Student: A single phenylalanine stands out in the target, in a helix at the site in question. The protein is small ribosomal subunit protein bS20 from Chloroflexota, possibly just one domain of it.

Target: MPSIRSARVSNRRMLRNRSIRRSIRTYRTNAQRAFETGSLDESRTAASLVTRVLDKAARKGVIHPNKAARLKSRIAKKLNSIVS

Starting antibody Fv: VH: EVKLVESGEGLVKPGGSLKLSCAASGFTFSNYAMSWVRQTPEKRLDWVAYIGYDGGYTYYADTVKGRFTISRDNARNTLYLQMSSLKSEDTAMYYCTRGDFRIDSRVFSVWGTGTTVTVSS VL: DIVMTQSQKFMSTSVGDRVSVTCKASQNINSYLAWYQQKSGQSPKVVIYSASNRYSGVPDRFTGSGSGTDFTLTISNVQSEDLAEYFCHQHSGFTITFGGGTKLEIK

This is the structural model for those sequences.
Amino acid sequence: MPSIRSARVSNRRMLRNRSIRRSIRTYRTNAQRAFETGSLDESRTAASLVTRVLDKAARKGVIHPNKAARLKSRIAKKLNSIVS
Amino acid sequence: EVKLVESGEGLVKPGGSLKLSCAASGFTFSNYAMSWVRQTPEKRLDWVAYIGYDGGYTYYADTVKGRFTISRDNARNTLYLQMSSLKSEDTAMYYCTRGDFRIDSRVFSVWGTGTTVTVSS
Amino acid sequence: DIVMTQSQKFMSTSVGDRVSVTCKASQNINSYLAWYQQKSGQSPKVVIYSASNRYSGVPDRFTGSGSGTDFTLTISNVQSEDLAEYFCHQHSGFTITFGGGTKLEIK
């Protein structure tokens, strides 16, 4: 009984973590597309969505907080260089 | 001063090939998406091709897809258009254009002076 | 492809008048529309973006309006330097299409 409950919790965590990783890839791809083909407004929106998913992933332990900070910094630097 | 200068004009026969270049100056070329837009002898404007700031995304008008290739060399501040299998309807003035990211990368805020391509037998 | 139609190829007007150039999209393009002005012997220049916003340096007698499928460029108090051809242009998808142009003649 305890081992069955532990397996269910572990499986739900694995599936959640996989979903979060796929979301990171999707939002990063969408942000890159917006930087390449869109507008400043679309790019700010896409970057905000990536930032949210990176923060969530760091809180859930899916990625290291240092990786999340590095990726957010890269996105911010790209927006700043284009706007400048 | 922001400046775009096209080159590579030519008279070619149908089925021929030609490569256009566009030299960019006065701005950080690698931050901007670029396009080729042509104007026919009837004065119609046709968008030809688009390339993102780092070359990661390219798009083509259906009328040139498979025949034309847009490319860029960010180290040399140069945009290219390789044209092949040219048809008489490709006859036009070809403009190099820069998108305006603050608005939309597909809104062409800077235009070159153009270079002429003539396709005739 | 999204077809952009400018039904009037030529329009004639006088200095001081108000003129409207129309553009119709074959499907909804929201406000992803720009207007370009081309004077004889020159490259086109953007005058209106996002359907209704004037580009930097464009006189306020140029106004854009509309959304969805029907768009208008209005020039009030027309000046002789407004003699040009005007093109609408949509960028709502990955492809970009222009209207056929409207040549404005000043009497």

How are its variants judged?

Tutor: Both the structures and the verdicts on binding come from computation, with nothing measured. Antibody residues carry H: or L: and are numbered sequentially along each chain; target residues have no prefix. Each step is compared with the parent sequence, the best so far.

Student: What do H:S30R in CDR-H1 and H:Y57N in CDR-H2 do?

Tutor: The starting antibody has no reliable placement, so neither old residue has known contacts. The pair is predicted to bind worse. It also lacks a dependable pose, leaving the reason unclear.

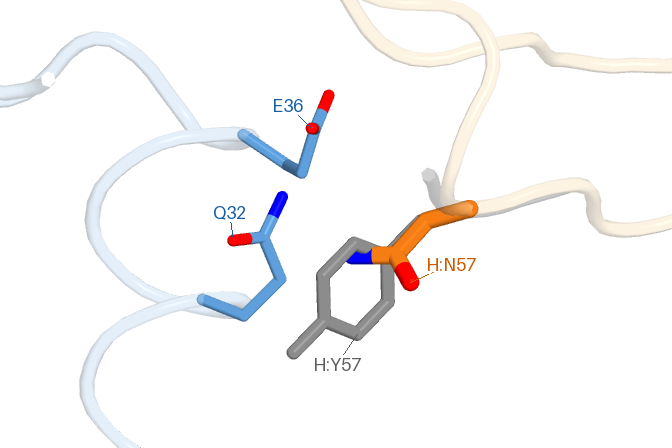
H:Y57N near Q32 and E36, with the old binder laid onto the new pose, the old side chain gray, the new orange and target residues blue. In every panel, a dashed line is a polar contact in that particular model; the discussion ignores those that don't recur across predictions.

Student: And H:F101I, in CDR-H3?

Tutor: The old phenylalanine likewise has no assignable partners. Predicted affinity increases, and this becomes the parent sequence. A defined complex emerges, with H:I101 against F35, S39 and I82 and a hydrogen bond between its backbone and that of L40. Isoleucine probably fits this largely hydrophobic patch better than a bulky ring.

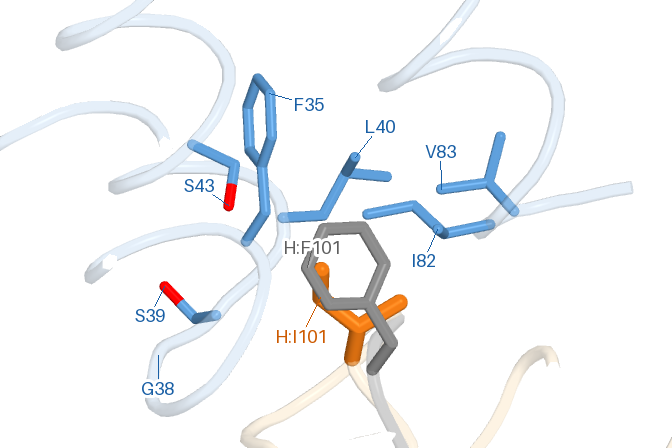
H:F101I with F35, S39, L40 and I82.

Student: What about H:R102K with H:S105G, in the same loop?

Tutor: H:R102 rests against V83, while H:S105 touches T37 and hydrogen-bonds to the G38 backbone. The calculation strongly disfavors the pair, and the pose becomes uncertain. Glycine may loosen the loop, but lysine could also be responsible.

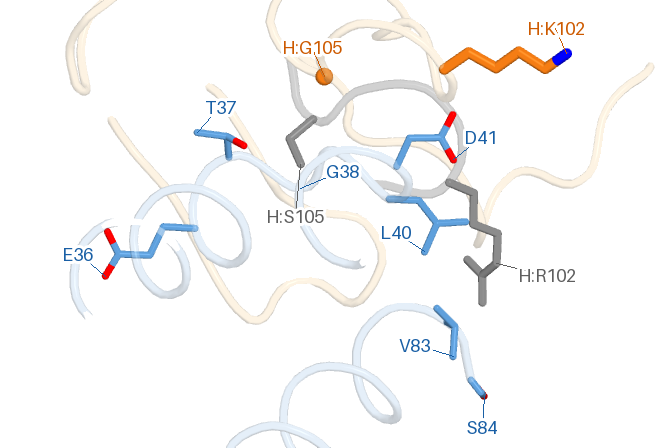
H:S105G and H:R102K with T37, G38 and V83.

Student: Suppose H:S105R comes with H:Y53R in CDR-H2?

Tutor: Besides the serine's contacts, that involves H:Y53, which hydrogen-bonds to Q32 and, through its backbone, to E36, and lies against F35, E36, K78 and I82. This is a poorer predicted binder, with no settled pose. Either arginine might fit badly despite the acidic E36 nearby.

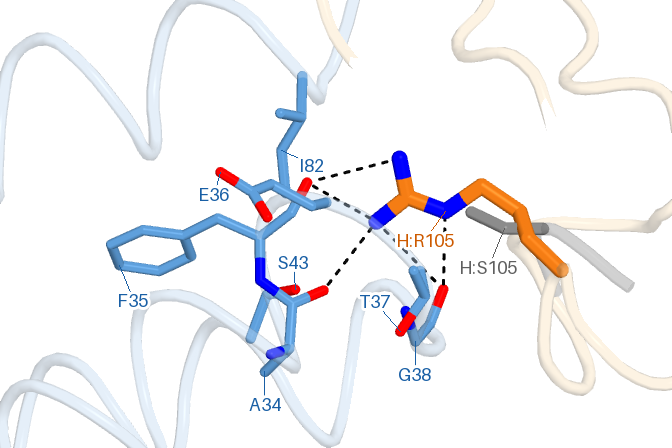
H:S105R with F35, E36, T37 and G38.

Student: How does H:I101T fare?

Tutor: The isoleucine sits against F35, S39 and I82. Its replacement is predicted to be very damaging, and no reliable pose remains. Threonine keeps the branching but is smaller and polar, presumably a poor match for that patch.

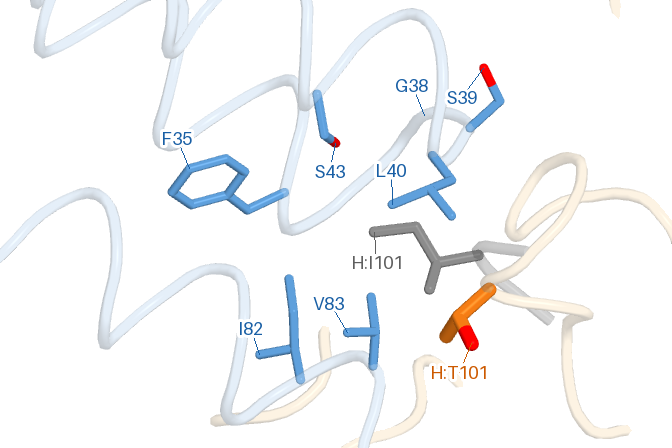
H:I101T laid onto the earlier pose, with F35, L40 and I82.

Student: And H:G52A with H:Y53L?

Tutor: H:G52 only grazes E36, while H:Y53 spans Q32, F35, E36, K78 and I82. Predicted affinity decreases sharply, leaving the placement unresolved. Leucine cannot reproduce the tyrosine's bond to Q32, and alanine may crowd the loop; their effects cannot be separated.

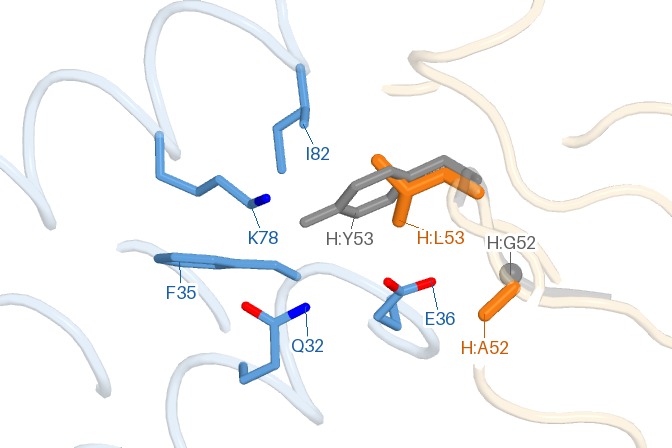
H:Y53L and H:G52A laid onto the earlier pose, with Q32, F35 and E36.

Student: What happens with H:R106N in CDR-H3?

Tutor: The arginine forms a salt bridge with E42 and a hydrogen bond to the T37 backbone. The variant is predicted to bind much worse and has no trustworthy pose. Asparagine likely lacks the reach and charge to serve both partners.

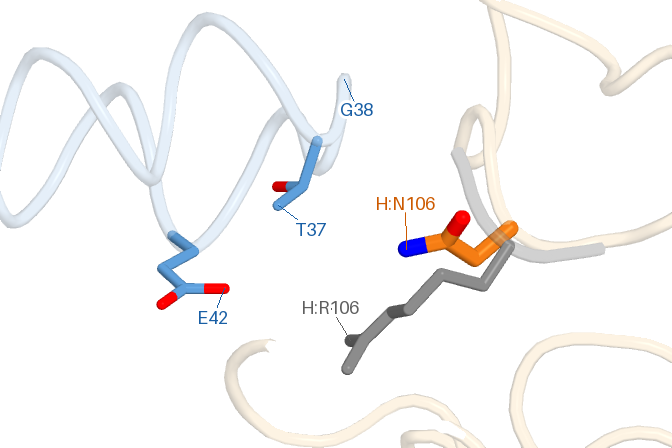
H:R106N with T37, G38 and E42.

Student: What about H:D104K in CDR-H3 with L:Y32F in CDR-L1?

Tutor: H:D104 touches S39 and sits near the like-charged E42, to which L:Y32 hydrogen-bonds. The pair is heavily disfavored by the calculation, with no firm placement. Removing the repulsion sounds helpful, but phenylalanine loses the bonding hydroxyl, and lysine may disturb an already basic loop.

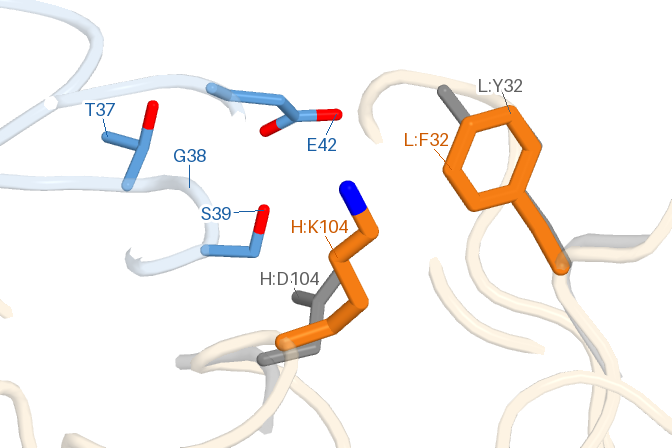
H:D104K and L:Y32F laid onto the earlier pose, with S39 and E42.

Student: And H:S105N with L:N30G in CDR-L1?

Tutor: The serine meets T37 and G38; L:N30 has no persistent partner. The pair is predicted to be advantageous, and both mutations enter the parent sequence. H:N105 hydrogen-bonds to the backbones of F35, E36 and G38, while L:G30 makes no lasting contact. The amide plausibly caps the exposed carbonyls where the helix ends, though neither mutation is tested alone.

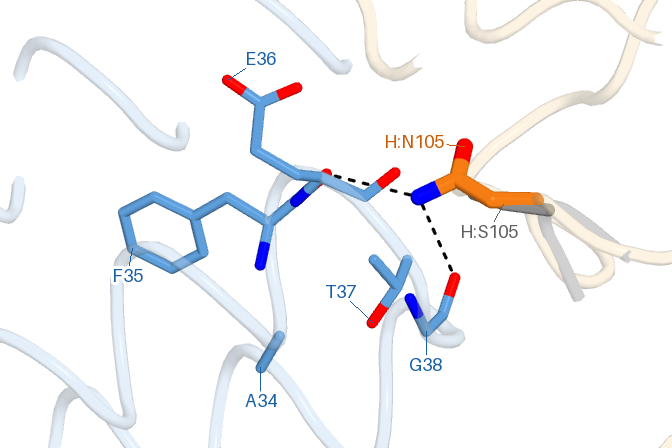
H:S105N with F35, E36, T37 and G38.

Student: What does H:Y50H do in CDR-H2?

Tutor: H:Y50 hydrogen-bonds to the E36 backbone and leans on T37. Predicted affinity decreases. Histidine keeps the bond, but both it and H:Y57 lose contact with T37, suggesting that the larger ring helps enclose that threonine.

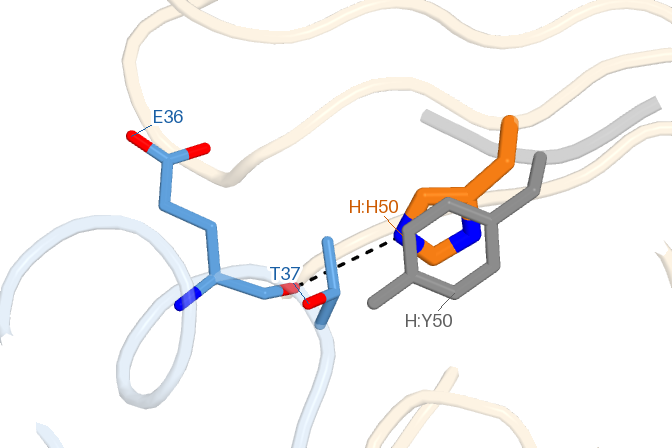
H:Y50H with E36 and T37.

Student: And H:R102K with H:R106T?

Tutor: H:R102 now hydrogen-bonds to the V83 backbone, and H:R106 engages T37 and E42. This is a far poorer predicted binder, without a dependable pose. Losing the salt bridge would fit the H:R106N result, although lysine may contribute.

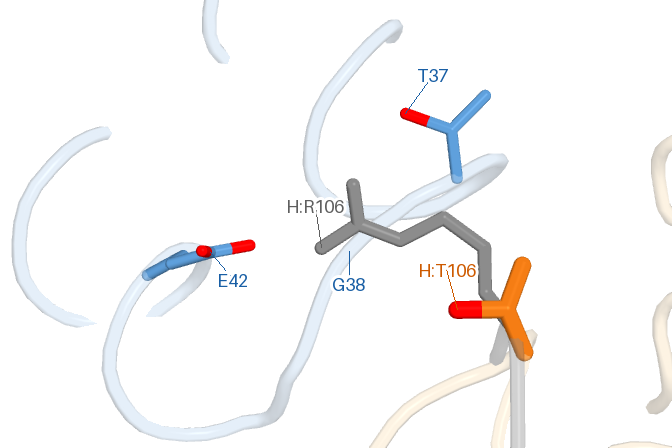
H:R106T laid onto the earlier pose, with T37, G38 and E42.

Student: What about H:I101V?

Tutor: H:I101 now nestles against F35, I82 and V83, still backbone-bonded to L40. Valine is predicted to be highly damaging, and the pose becomes unreliable. It is only one carbon smaller, so filling the space seems to matter as well as hydrophobicity.

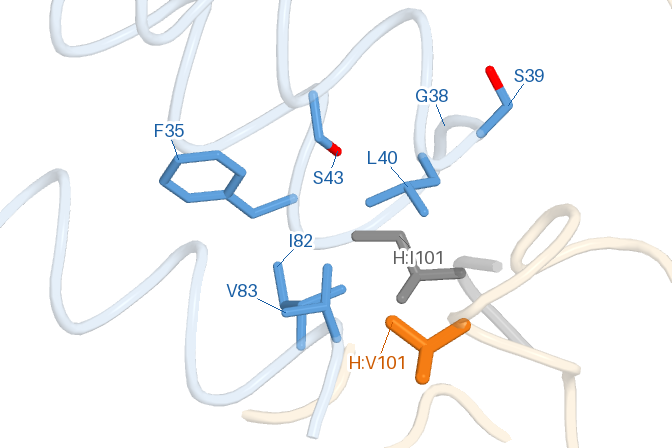
H:I101V with F35, L40, I82 and V83.

Student: How about H:Y50D with H:Y57H?

Tutor: H:Y50 meets E36 and T37, and H:Y57 lies along Q32, R33, E36 and T37. Together the mutations are predicted to bind much worse, with no clear placement. Both shrink the aromatic cover over this helix, and aspartate may repel E36.

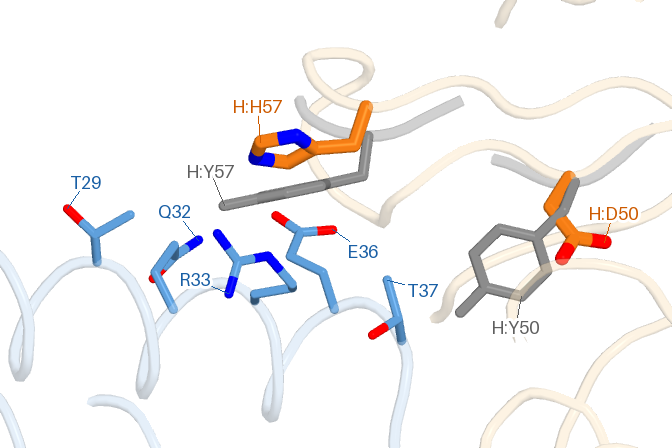
H:Y57H and H:Y50D laid onto the earlier pose, with Q32, R33, E36 and T37.

Student: And L:T95P in CDR-L3?

Tutor: The threonine has no lasting contact with the target. The calculation favors the mutation, which joins the parent sequence. Proline has no steady partner either, but neighboring L:F94 now reaches T37, and H:D104 no longer sits close to E42. Proline may act indirectly by shaping the loop.

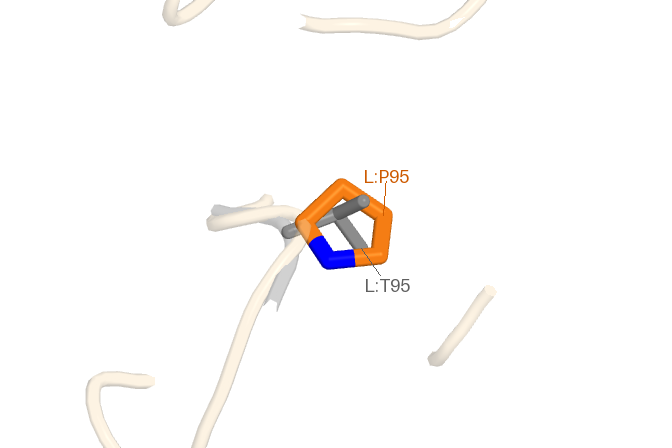
L:T95P, with no target residue close enough to be drawn.

Student: What if H:I101V is paired with H:N31D in CDR-H1?

Tutor: H:N31 brushes S81 and I82, while H:I101 contacts F35, L40, I82 and V83. Predicted affinity decreases greatly. H:D31 has no steady contact, H:V101 retains only I82, and the L40 backbone bond passes to H:I103. The loop appears to shift, consistent with valine underfilling the patch, though aspartate may add to the loss.

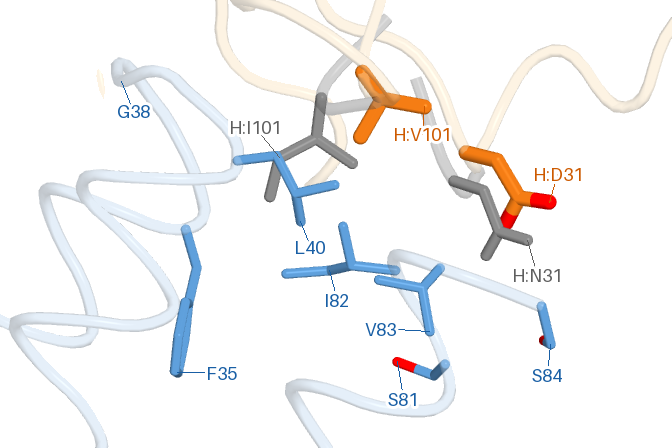
H:I101V and H:N31D with F35, L40, S81 and I82.

Student: And H:N105Y with H:R106N?

Tutor: H:N105 bonds to the backbones of F35, E36 and G38; H:R106 touches T37 and G38 and pairs with E42. The calculation strongly disfavors this combination, and no convincing pose remains. H:R106N is already predicted to be damaging alone, so the tyrosine's share is unknown.

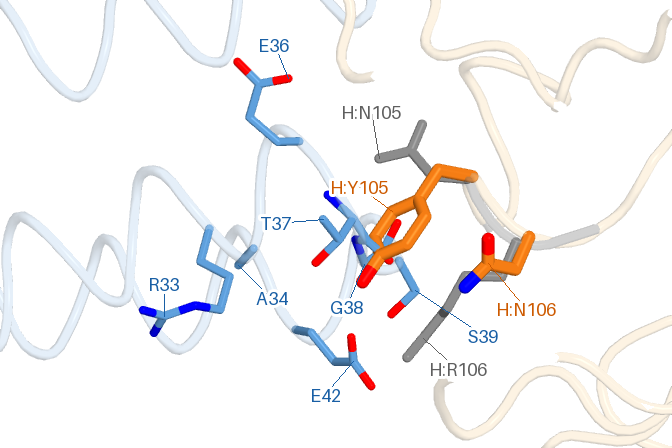
H:N105Y and H:R106N laid onto the earlier pose, with E36, T37, G38 and E42.

Student: What about H:Y32K in CDR-H1 with H:D54E in CDR-H2?

Tutor: H:Y32 has no regular partner, and H:D54 sits near the like-charged E36. The variant is a better predicted binder and becomes the parent sequence. H:E54 touches E36 and bonds to it through its own backbone, although the like charges remain close. H:N105 also gains contact with E36, H:Y53 loses K78, and H:K32 makes no steady contact. A closer fit around E36 may explain the gain, but neither mutation can be credited alone.

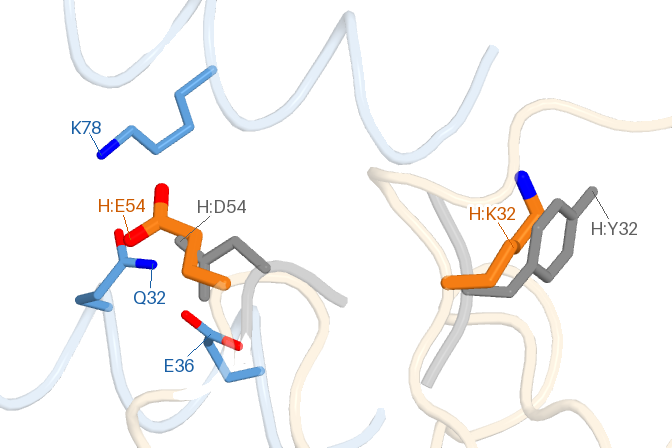
H:D54E and H:Y32K with Q32, E36 and K78.

Student: Which design is best overall?

Tutor: That one, carrying H:Y32K, H:D54E, H:F101I, H:S105N, L:N30G and L:T95P. It is predicted to bind far better than the start, with moderate confidence in its interface.

Final sequence: VH: EVKLVESGEGLVKPGGSLKLSCAASGFTFSNKAMSWVRQTPEKRLDWVAYIGYEGGYTYYADTVKGRFTISRDNARNTLYLQMSSLKSEDTAMYYCTRGDIRIDNRVFSVWGTGTTVTVSS VL: DIVMTQSQKFMSTSVGDRVSVTCKASQNIGSYLAWYQQKSGQSPKVVIYSASNRYSGVPDRFTGSGSGTDFTLTISNVQSEDLAEYFCHQHSGFPITFGGGTKLEIK

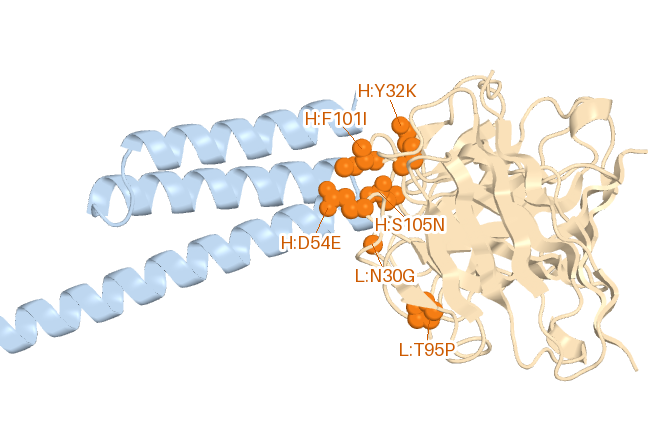
The final complex, with the target pale blue, the binder pale orange and side chains differing from the start as orange spheres.

Student: So what does this target want from a binder?

Tutor: The predictions favor isoleucine at H:101 against F35, I82 and V83, and arginine at H:106 to reach T37 and E42. Those have the clearest support, along with tyrosine at H:50 and a proline at L:95 that seems to position L:F94 against T37. Evidence from paired mutations also favors asparagine at H:105 for the exposed backbone from F35 to G38, tyrosines at H:53 and H:57 along the helix, and a tyrosine hydroxyl at L:32 for E42. They disfavor smaller, polar or bulky aromatic replacements for H:I101, short neutral ones for H:R106, and shrinking the CDR-H2 tyrosines. Adding positive charge near the target's glutamates is not enough to earn a better prediction; shape and hydrogen bonding appear to matter too.